# A helical minibinder for ribosomal protein uS17

The target is bacterial uS17, an RNA-binding protein of the small ribosomal subunit. Its site consists of β-strands and adjoining loops, where arginines surround a patch of valine and threonine side chains.

Target sequence: MATERGNRKEYSGTVVRARTAKTVVVEIRAMVQHARYHKFVRTRRRLVAHDEKGACHTGDRVRIVESRPLSRTKRWRVVQVLAQAVGETGNQ

The starting binder, 87 residues long: GEEAEEELERLLAFVRRDGASAEDLERALNVVISIQDDDEIGDFDKRRRISDEFDAIVDRMEDVLERSGDPDAFAALIEELIAVLRR

Predicted starting complex, target first:
């Protein structure tokens, strides 16, 4: 029974590694205002996520949600591919 | 912390074993990324500088994994991470 759908953190980001084994690394970008300069500073964060369907490819935009750890490293789960990387050829 | 350094030392030993594969390197890198994720927010003047250096080293580790899968190059990068934590 899936009773906790709205209580977990979720992010959108870009897959930066999707080699094998239903594991993907997703980079999210946050804008943090630098207190000293009143400018937004880009912050990268990499998150290790489980991709149950194995459908993610490097460059895809995905939505991930926080989950109970599936392994030592996987605290996130891919729930949706939002946009595929430009062209399956990727090397045009 | 000390737990992060101990985990990196363990990863270094793991990567240096005979027969370390590209899959082993990928698993080690996922652990490195998890360590960085745990340090996401907090007391950040020192940790932000460490995080920037970690990011740069992780970028190089991703390059090694993608291009060559060379365990020796990977191990050297883990040594760099440990050195960053010790400063």
């Amino acid at each position: 029974m899936a009773t906790e759908r709205g209580n977990r953190k979720e992010y959108s980001g870009t897959v930066v590694r999707a080699r094998t084994a239903k594991t993907v690394v997703v980079e999210i970008r946050a804008m943090v205002q630098h207190a000293r300069y009143h400018k937004f500073v880009r912050t990268r964060r990499r998150l290790v996520a489980h991709d149950e369907k194995g459908a993610c490819h490097t460059g895809d935009r995905v939505r991930i949600v926080e989950s109970r750890p599936l392994s030592r490293t996987k605290r996130w789960r891919v729930v949706q591919v939002l946009a595929q990387a430009v062209g399956e050829t990727g090397n045009q | 912390g000390e737990e992060a350094e101990e985990e990196l030392e363990r990863l270094l030993a793991f990567v240096r074993r005979d027969g370390a594969s590209a899959e082993d390197l990928e698993r080690a890198l996922n652990v490195v990324i998890s360590i960085q994720d745990d340090d996401e927010i907090g007391d950040f003047d020192k940790r932000r500088r460490i995080s920037d250096e970690f990011d740069a080293i992780v970028d190089r580790m991703e390059d090694v994994l993608e291009r060559s899968g060379d365990p020796d190059a990977f191990a050297a990068l883990i040594e760099e991470l440990i050195a960053v934590l010790r400063r």

The binder's second helix lays Asn30 and Ile33 against target Val48, while its third helix presents acidic side chains to target Arg17, Arg44 and Arg46. All structures and binding effects described here are computed, not measured. Each variant is made from and compared with the current lead, initially the starting design.

## 1. R10H, N30Q and E62R

Binder Arg10, in helix 1, has no steady partner. Asn30 hydrogen-bonds to target Arg17 and touches Val48 and Thr73, and binder Glu62, in helix 3, forms a salt bridge with the same arginine. The variant scores far below the starting design and has no reliable bound model. Placing a positive charge beside target Arg17 may contribute, though the replacements cannot be judged separately.

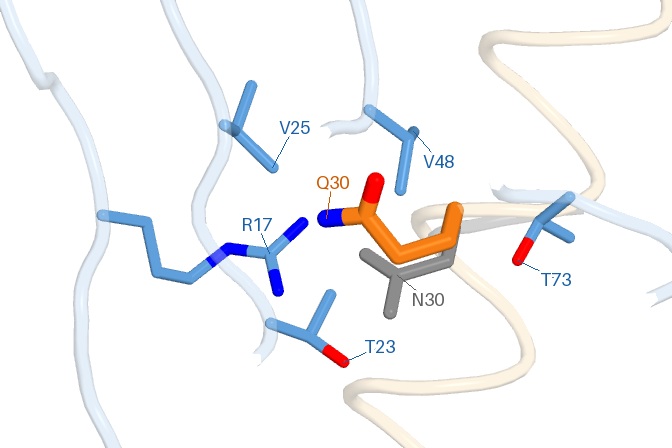
N30Q overlaid on the earlier pose, with the old side chain gray, the new one orange, and target residues including Arg17, Val48 and Thr73 blue. Only one of the repeated predictions is pictured each time, with dashes for its possible hydrogen bonds; a bond that most other predictions lack is treated as absent in the text.

## 2. V31L, S34L and E62S

Val31 and Ser34, in binder helix 2, both rest against target Thr73, while binder Glu62 pairs with target Arg17. The predicted loss is large, and the binder's placement becomes uncertain. The leucines may crowd the target loop, and serine cannot maintain the salt bridge.

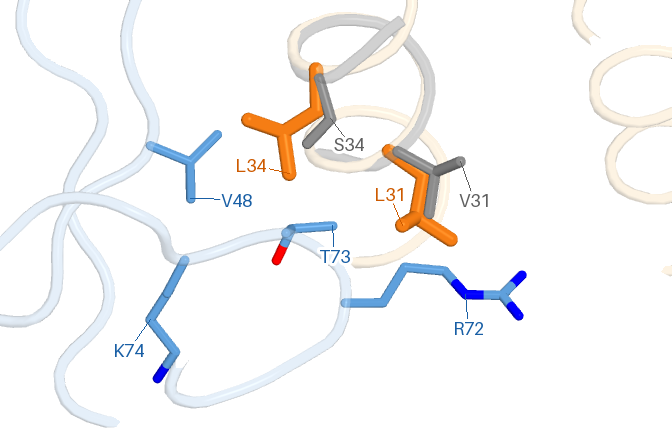
S34L and V31L overlaid on the earlier pose, near target Val48, Arg72 and Thr73.

## 3. E26D, I33L and E40R

In binder helix 2, Glu26 pairs with target Arg17 and touches Arg19, and Ile33 lies against target Val25, Arg46 and Val48. Glu40, in a binder loop, has no lasting contact. The variant scores level with the current lead and is not adopted. Asp26 retains the salt bridge, Leu33 keeps the same neighbors, and Arg40 only grazes target Arg72. Conserving the acid and the hydrophobic side chain probably explains the tolerance.

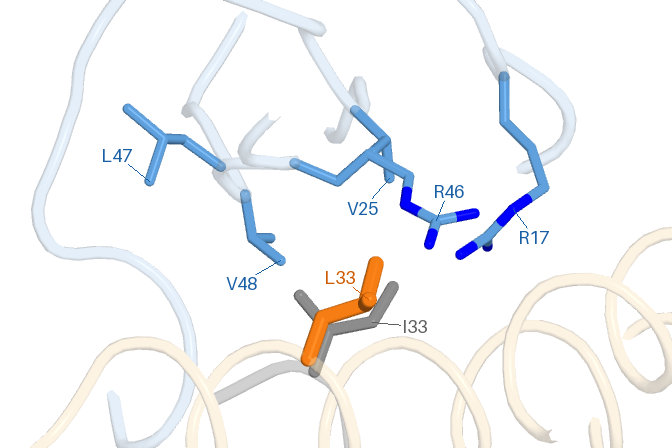
I33L among target Val25, Arg46 and Val48.

## 4. E40K, D55L and E62R

Binder Glu40 is unengaged, Asp55 in helix 3 brushes target Arg44 and Arg46, and Glu62 pairs with target Arg17. This variant is expected to be a much weaker binder, and no dependable complex emerges. Exchanging three acids for two bases and a leucine plausibly erodes the attraction to an arginine-rich surface.

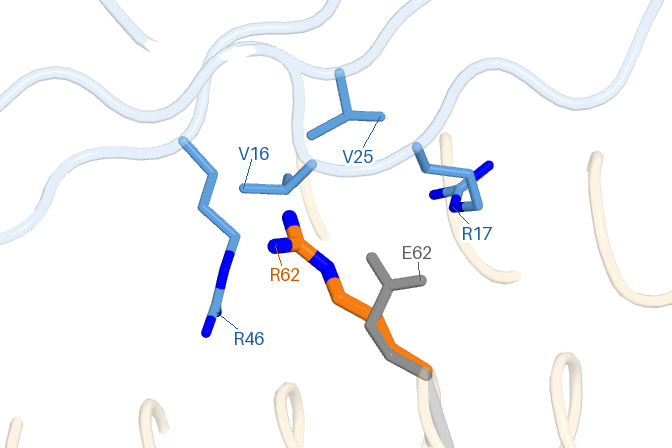
E62R overlaid on the earlier pose, near target Arg17 and Arg46.

## 5. I33Q, S34T and E40Y

Binder Ile33 covers target Val25 and Val48, Ser34 meets target Thr73, and Glu40 lacks a regular partner. The replacements are predicted to destabilize the complex severely, leaving the new contacts unresolved. One likely cost is putting a polar amide on the target's valines, whose side chains offer it no hydrogen bonds.

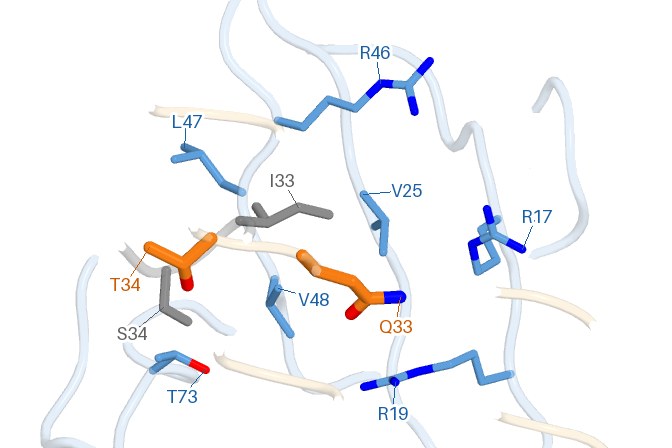
I33Q and S34T beside target Val25, Val48 and Thr73.

## 6. L29V, S34T and E66V

Binder Leu29 in helix 2 and Glu66 in helix 3 lightly touch target Arg17 and Arg19, respectively, and Ser34 sits against target Thr73. The variant scores far below the current lead, with no settled binding mode. All three new residues are β-branched, a shape that helices accommodate poorly, which may be part of the cause.

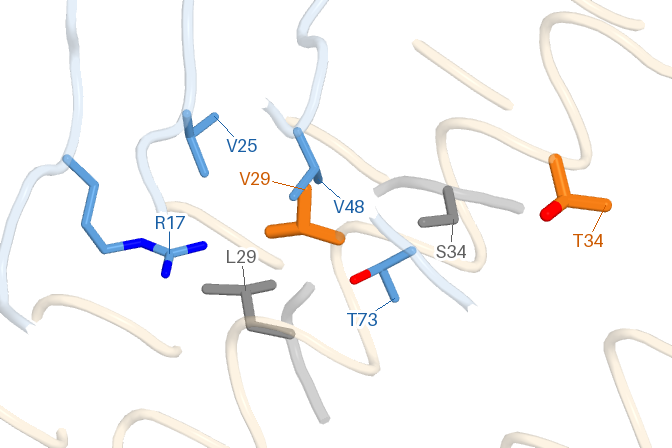
S34T and L29V overlaid on the earlier pose, near target Arg17 and Thr73.

## 7. S51Y

Ser51, in binder helix 3, makes no sustained contact with the target. Its replacement gives a predicted gain, and the variant becomes the current lead. Tyr51 hydrogen-bonds to the backbone of target Arg44. The advantage appears to be reach: both residues carry a hydroxyl, but the ring holds it far enough out to meet the target strand.

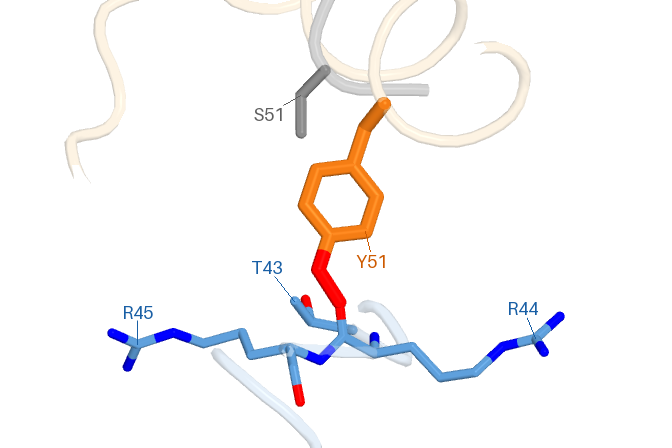
S51Y beside target Thr43, Arg44 and Arg45.

## 8. S34V, D59P and E62N

Binder Ser34 touches target Thr73, while Asp59 and Glu62 in helix 3 pair with target Arg46 and Arg17, respectively. The combination is expected to hurt greatly and yields no trustworthy pose. Proline probably distorts the helix as well as removing a salt bridge, although the other replacements may share the cost.

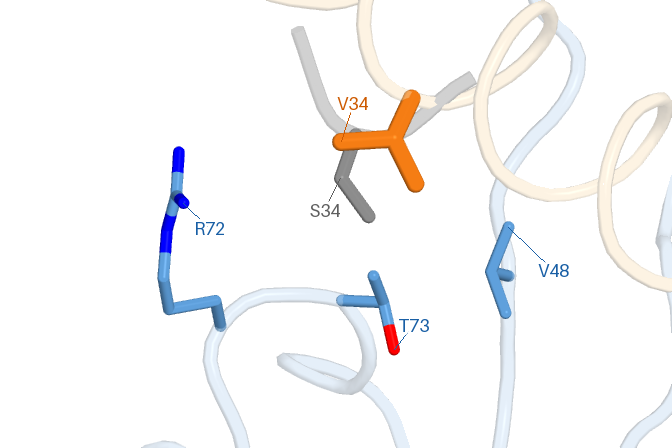
S34V near target Val48, Arg72 and Thr73.

## 9. N30G, V31L and D45L

Binder Asn30 contacts target Arg17, Val48 and Thr73. Its neighbor Val31 also meets that threonine, whereas Asp45 in helix 3 has no steady partner. A large predicted loss follows, with the bound geometry undetermined. Glycine strips a side chain from the middle of the interface and may also loosen helix 2.

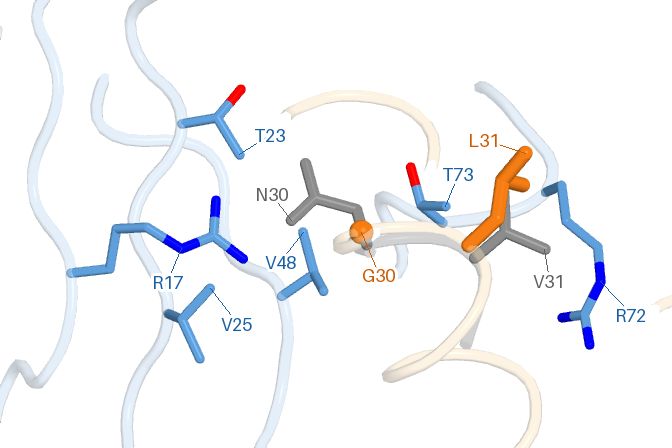
N30G and V31L overlaid on the earlier pose, near target Arg17, Val48 and Thr73.

## 10. E26Y, V31Q and D37Y

Along helix 2 of the current lead, Glu26 forms salt bridges with target Arg17 and Arg19, Val31 touches target Thr73, and Asp37 pairs with target Arg45 beside Leu47. The variant is expected to be a far weaker binder and cannot be placed reliably. Substituting bulky rings for paired acids is a plausible cause.

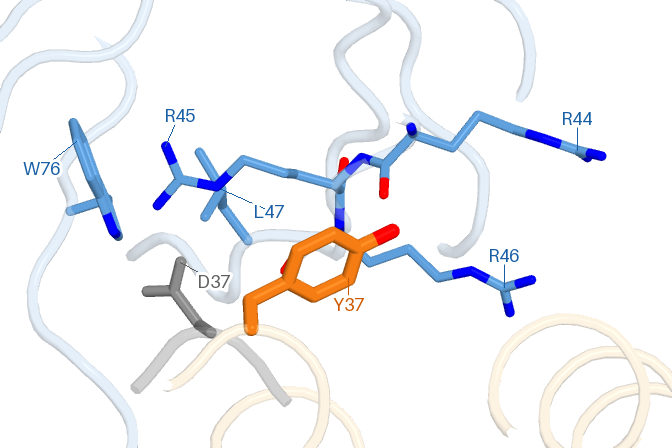
D37Y overlaid on the earlier pose, near target Arg45, Leu47 and Trp76.

## 11. F44L, Y51V and D59F

In binder helix 3, Phe44 has no consistent contact, Tyr51 bonds to the backbone of target Arg44, and Asp59 pairs with target Arg46. The variant scores far below the current lead. Its contacts are uncertain, but valine and phenylalanine side chains cannot supply the former hydrogen bond and salt bridge, which may explain the decline.

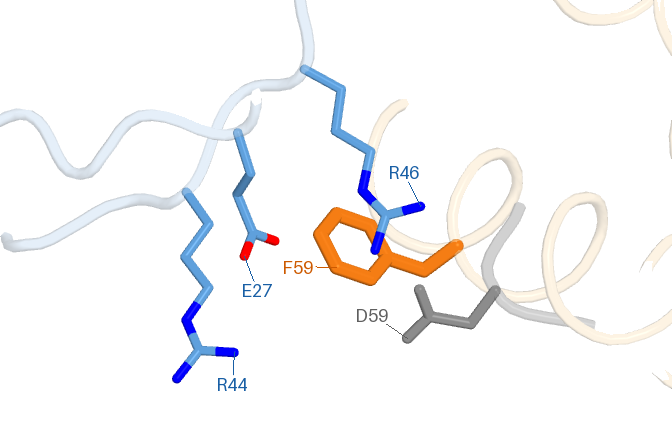
D59F near target Glu27, Arg44 and Arg46.

## 12. V58Y

Val58, in binder helix 3, leans on target Arg46. The replacement is predicted to destabilize the complex and is not kept. Tyr58 preserves that contact and adds a hydrogen bond to target Arg17, but binder Glu62 no longer nestles against that arginine. The ring may disturb an arrangement worth more than the bond it adds.

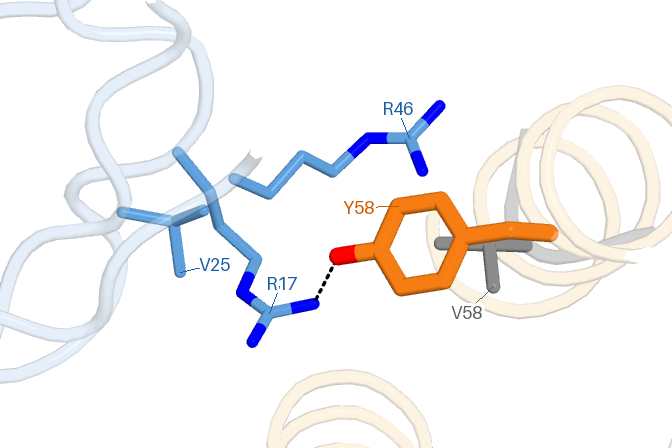
V58Y beside target Arg17, Val25 and Arg46.

## 13. N30Y, D37N and E62Q

Binder Asn30 bonds to target Arg17 and touches Val48 and Thr73. Binder Asp37 and Glu62 pair with target Arg45 and Arg17, respectively. Together the replacements are expected to help, and all three join Tyr51 in the current lead.

Tyr30 hydrogen-bonds to target Thr20 and spreads across Thr23, Val25, Val48 and Thr73. Asn37 bonds to the backbone of target Arg46, and Gln62 stays against target Arg17, which now pairs with binder Glu66. Fuller coverage of the patch and the new pairing may outweigh the lost charges, though no replacement is tested alone.

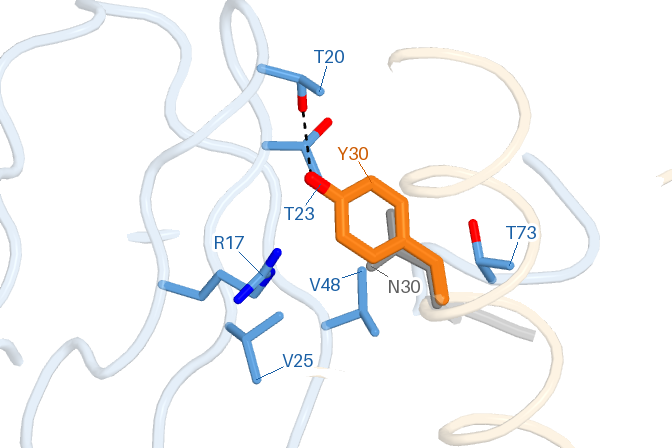
N30Y among target Thr20, Thr23, Val25, Val48 and Thr73.

## 14. D39L, D55N and E66D

Asp39, in a binder loop, has no stable contact. In helix 3, Asp55 now pairs with target Arg46, and Glu66 with target Arg17. The variant scores above the current lead and takes its place.

Asn55 hydrogen-bonds to target Arg46 and the backbone of Arg44, Asp66 pairs with target Arg17 and Arg19, and Leu39 remains unengaged. Elsewhere, binder Asp38 gains a salt bridge to target Arg75, and binder Arg48 meets target Val41. An amide can both donate and accept hydrogen bonds, which may suit the exposed strand, but the predicted gain belongs to the set.

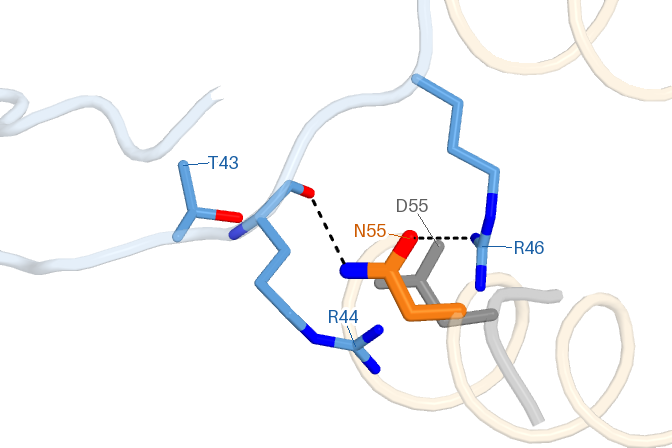
D55N beside target Thr43, Arg44 and Arg46.

## 15. Y30I, S34A and N37Q

Binder Tyr30 covers the central patch and bonds to target Thr20, Ser34 touches target Thr73, and Asn37 bonds to target Arg45 and the Arg46 backbone. The result is a predicted loss, so the current lead stands. Ile30 no longer reaches target Thr20 or Val25, Ala34 keeps its contact, and Gln37 shifts to target Leu47 and the Val48 backbone. Reduced coverage and rearranged hydrogen bonds could both contribute.

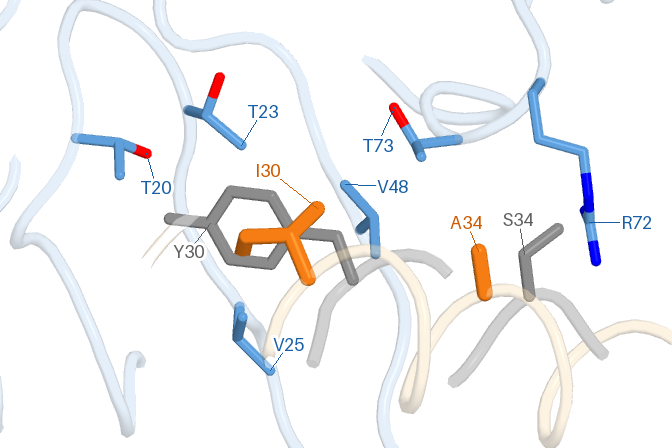
Y30I and S34A near target Thr20, Thr23, Val48 and Thr73.

## 16. V31M, D59N and D66F

Binder Val31 now only skims target Thr73. Asp59 pairs with target Arg44 and Arg46, and Asp66 with target Arg17 and Arg19. The variant is expected to be a much weaker binder, and no convincing bound structure is found. Neutralizing acids that each bridge neighboring arginines is a likely reason.

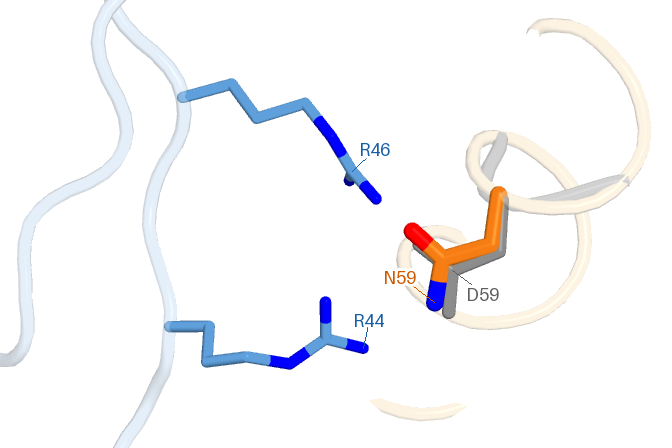
D59N overlaid on the earlier pose, near target Arg44 and Arg46.

## 17. E26R

Binder Glu26 forms a salt bridge with target Arg17 and lies against Arg19 and Thr20. This single replacement brings a large predicted loss and is not retained. Arg26 still touches target Thr20 but puts its positive charge close to Arg17, and binder Asn55 loses its hydrogen bond to target Arg46. Attraction turned into repulsion is the simplest interpretation.

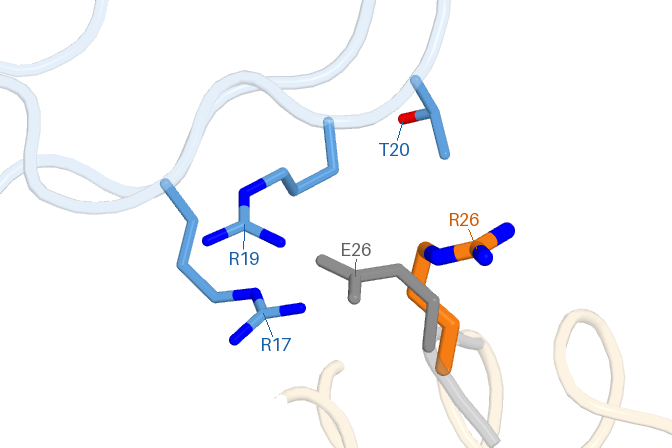
E26R beside target Arg17, Arg19 and Thr20.

## What the target wants from a binder

The best design overall is variant 14, which carries N30Y, D37N, D39L, S51Y, D55N, E62Q and E66D. It scores far above the starting design, and its interface is modelled with confidence.

Final sequence: GEEAEEELERLLAFVRRDGASAEDLERALYVVISIQNDLEIGDFDKRRRIYDEFNAIVDRMQDVLDRSGDPDAFAALIEELIAVLRR

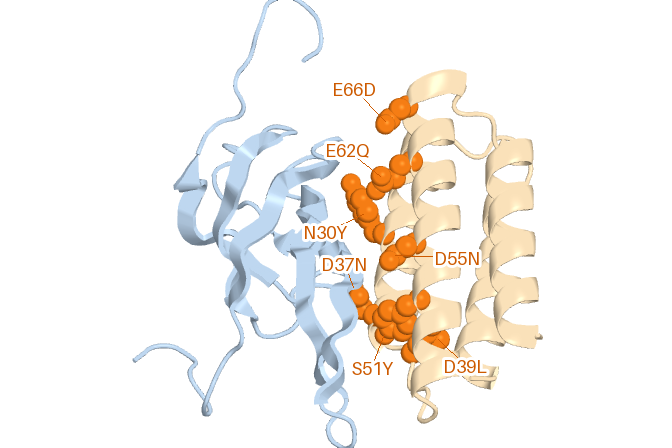
The whole final complex, with the target pale blue, the binder pale orange, and side chains that differ from the start as orange spheres.

The predictions favor an uncharged center bordered by well-placed acids. At the center, tyrosine at binder position 30 and isoleucine or leucine at 33 cover target Val25 and Val48. Around them, acids at binder positions 26 and 66 face target Arg17 and Arg19, and an acid at 59 engages target Arg44 and Arg46. Of these acids, only position 26 is probed alone.

They also favor neutral hydrogen-bonding groups that reach the target's strand backbone: tyrosine at binder position 51, which is expected to help by itself, and asparagines at 37 and 55, whose support comes from combinations. Not every acid is needed, since glutamine is also accommodated at 62.

The predictions argue against positive charge near target Arg17, tyrosine at binder position 58, and probably glycine or proline within the contacting helices. Larger residues at binder positions 31 and 34, or a polar one at 33, appear only in combinations with large predicted losses, so keeping valine at 31, serine at 34 and a hydrophobic side chain at 33 is the cautious choice.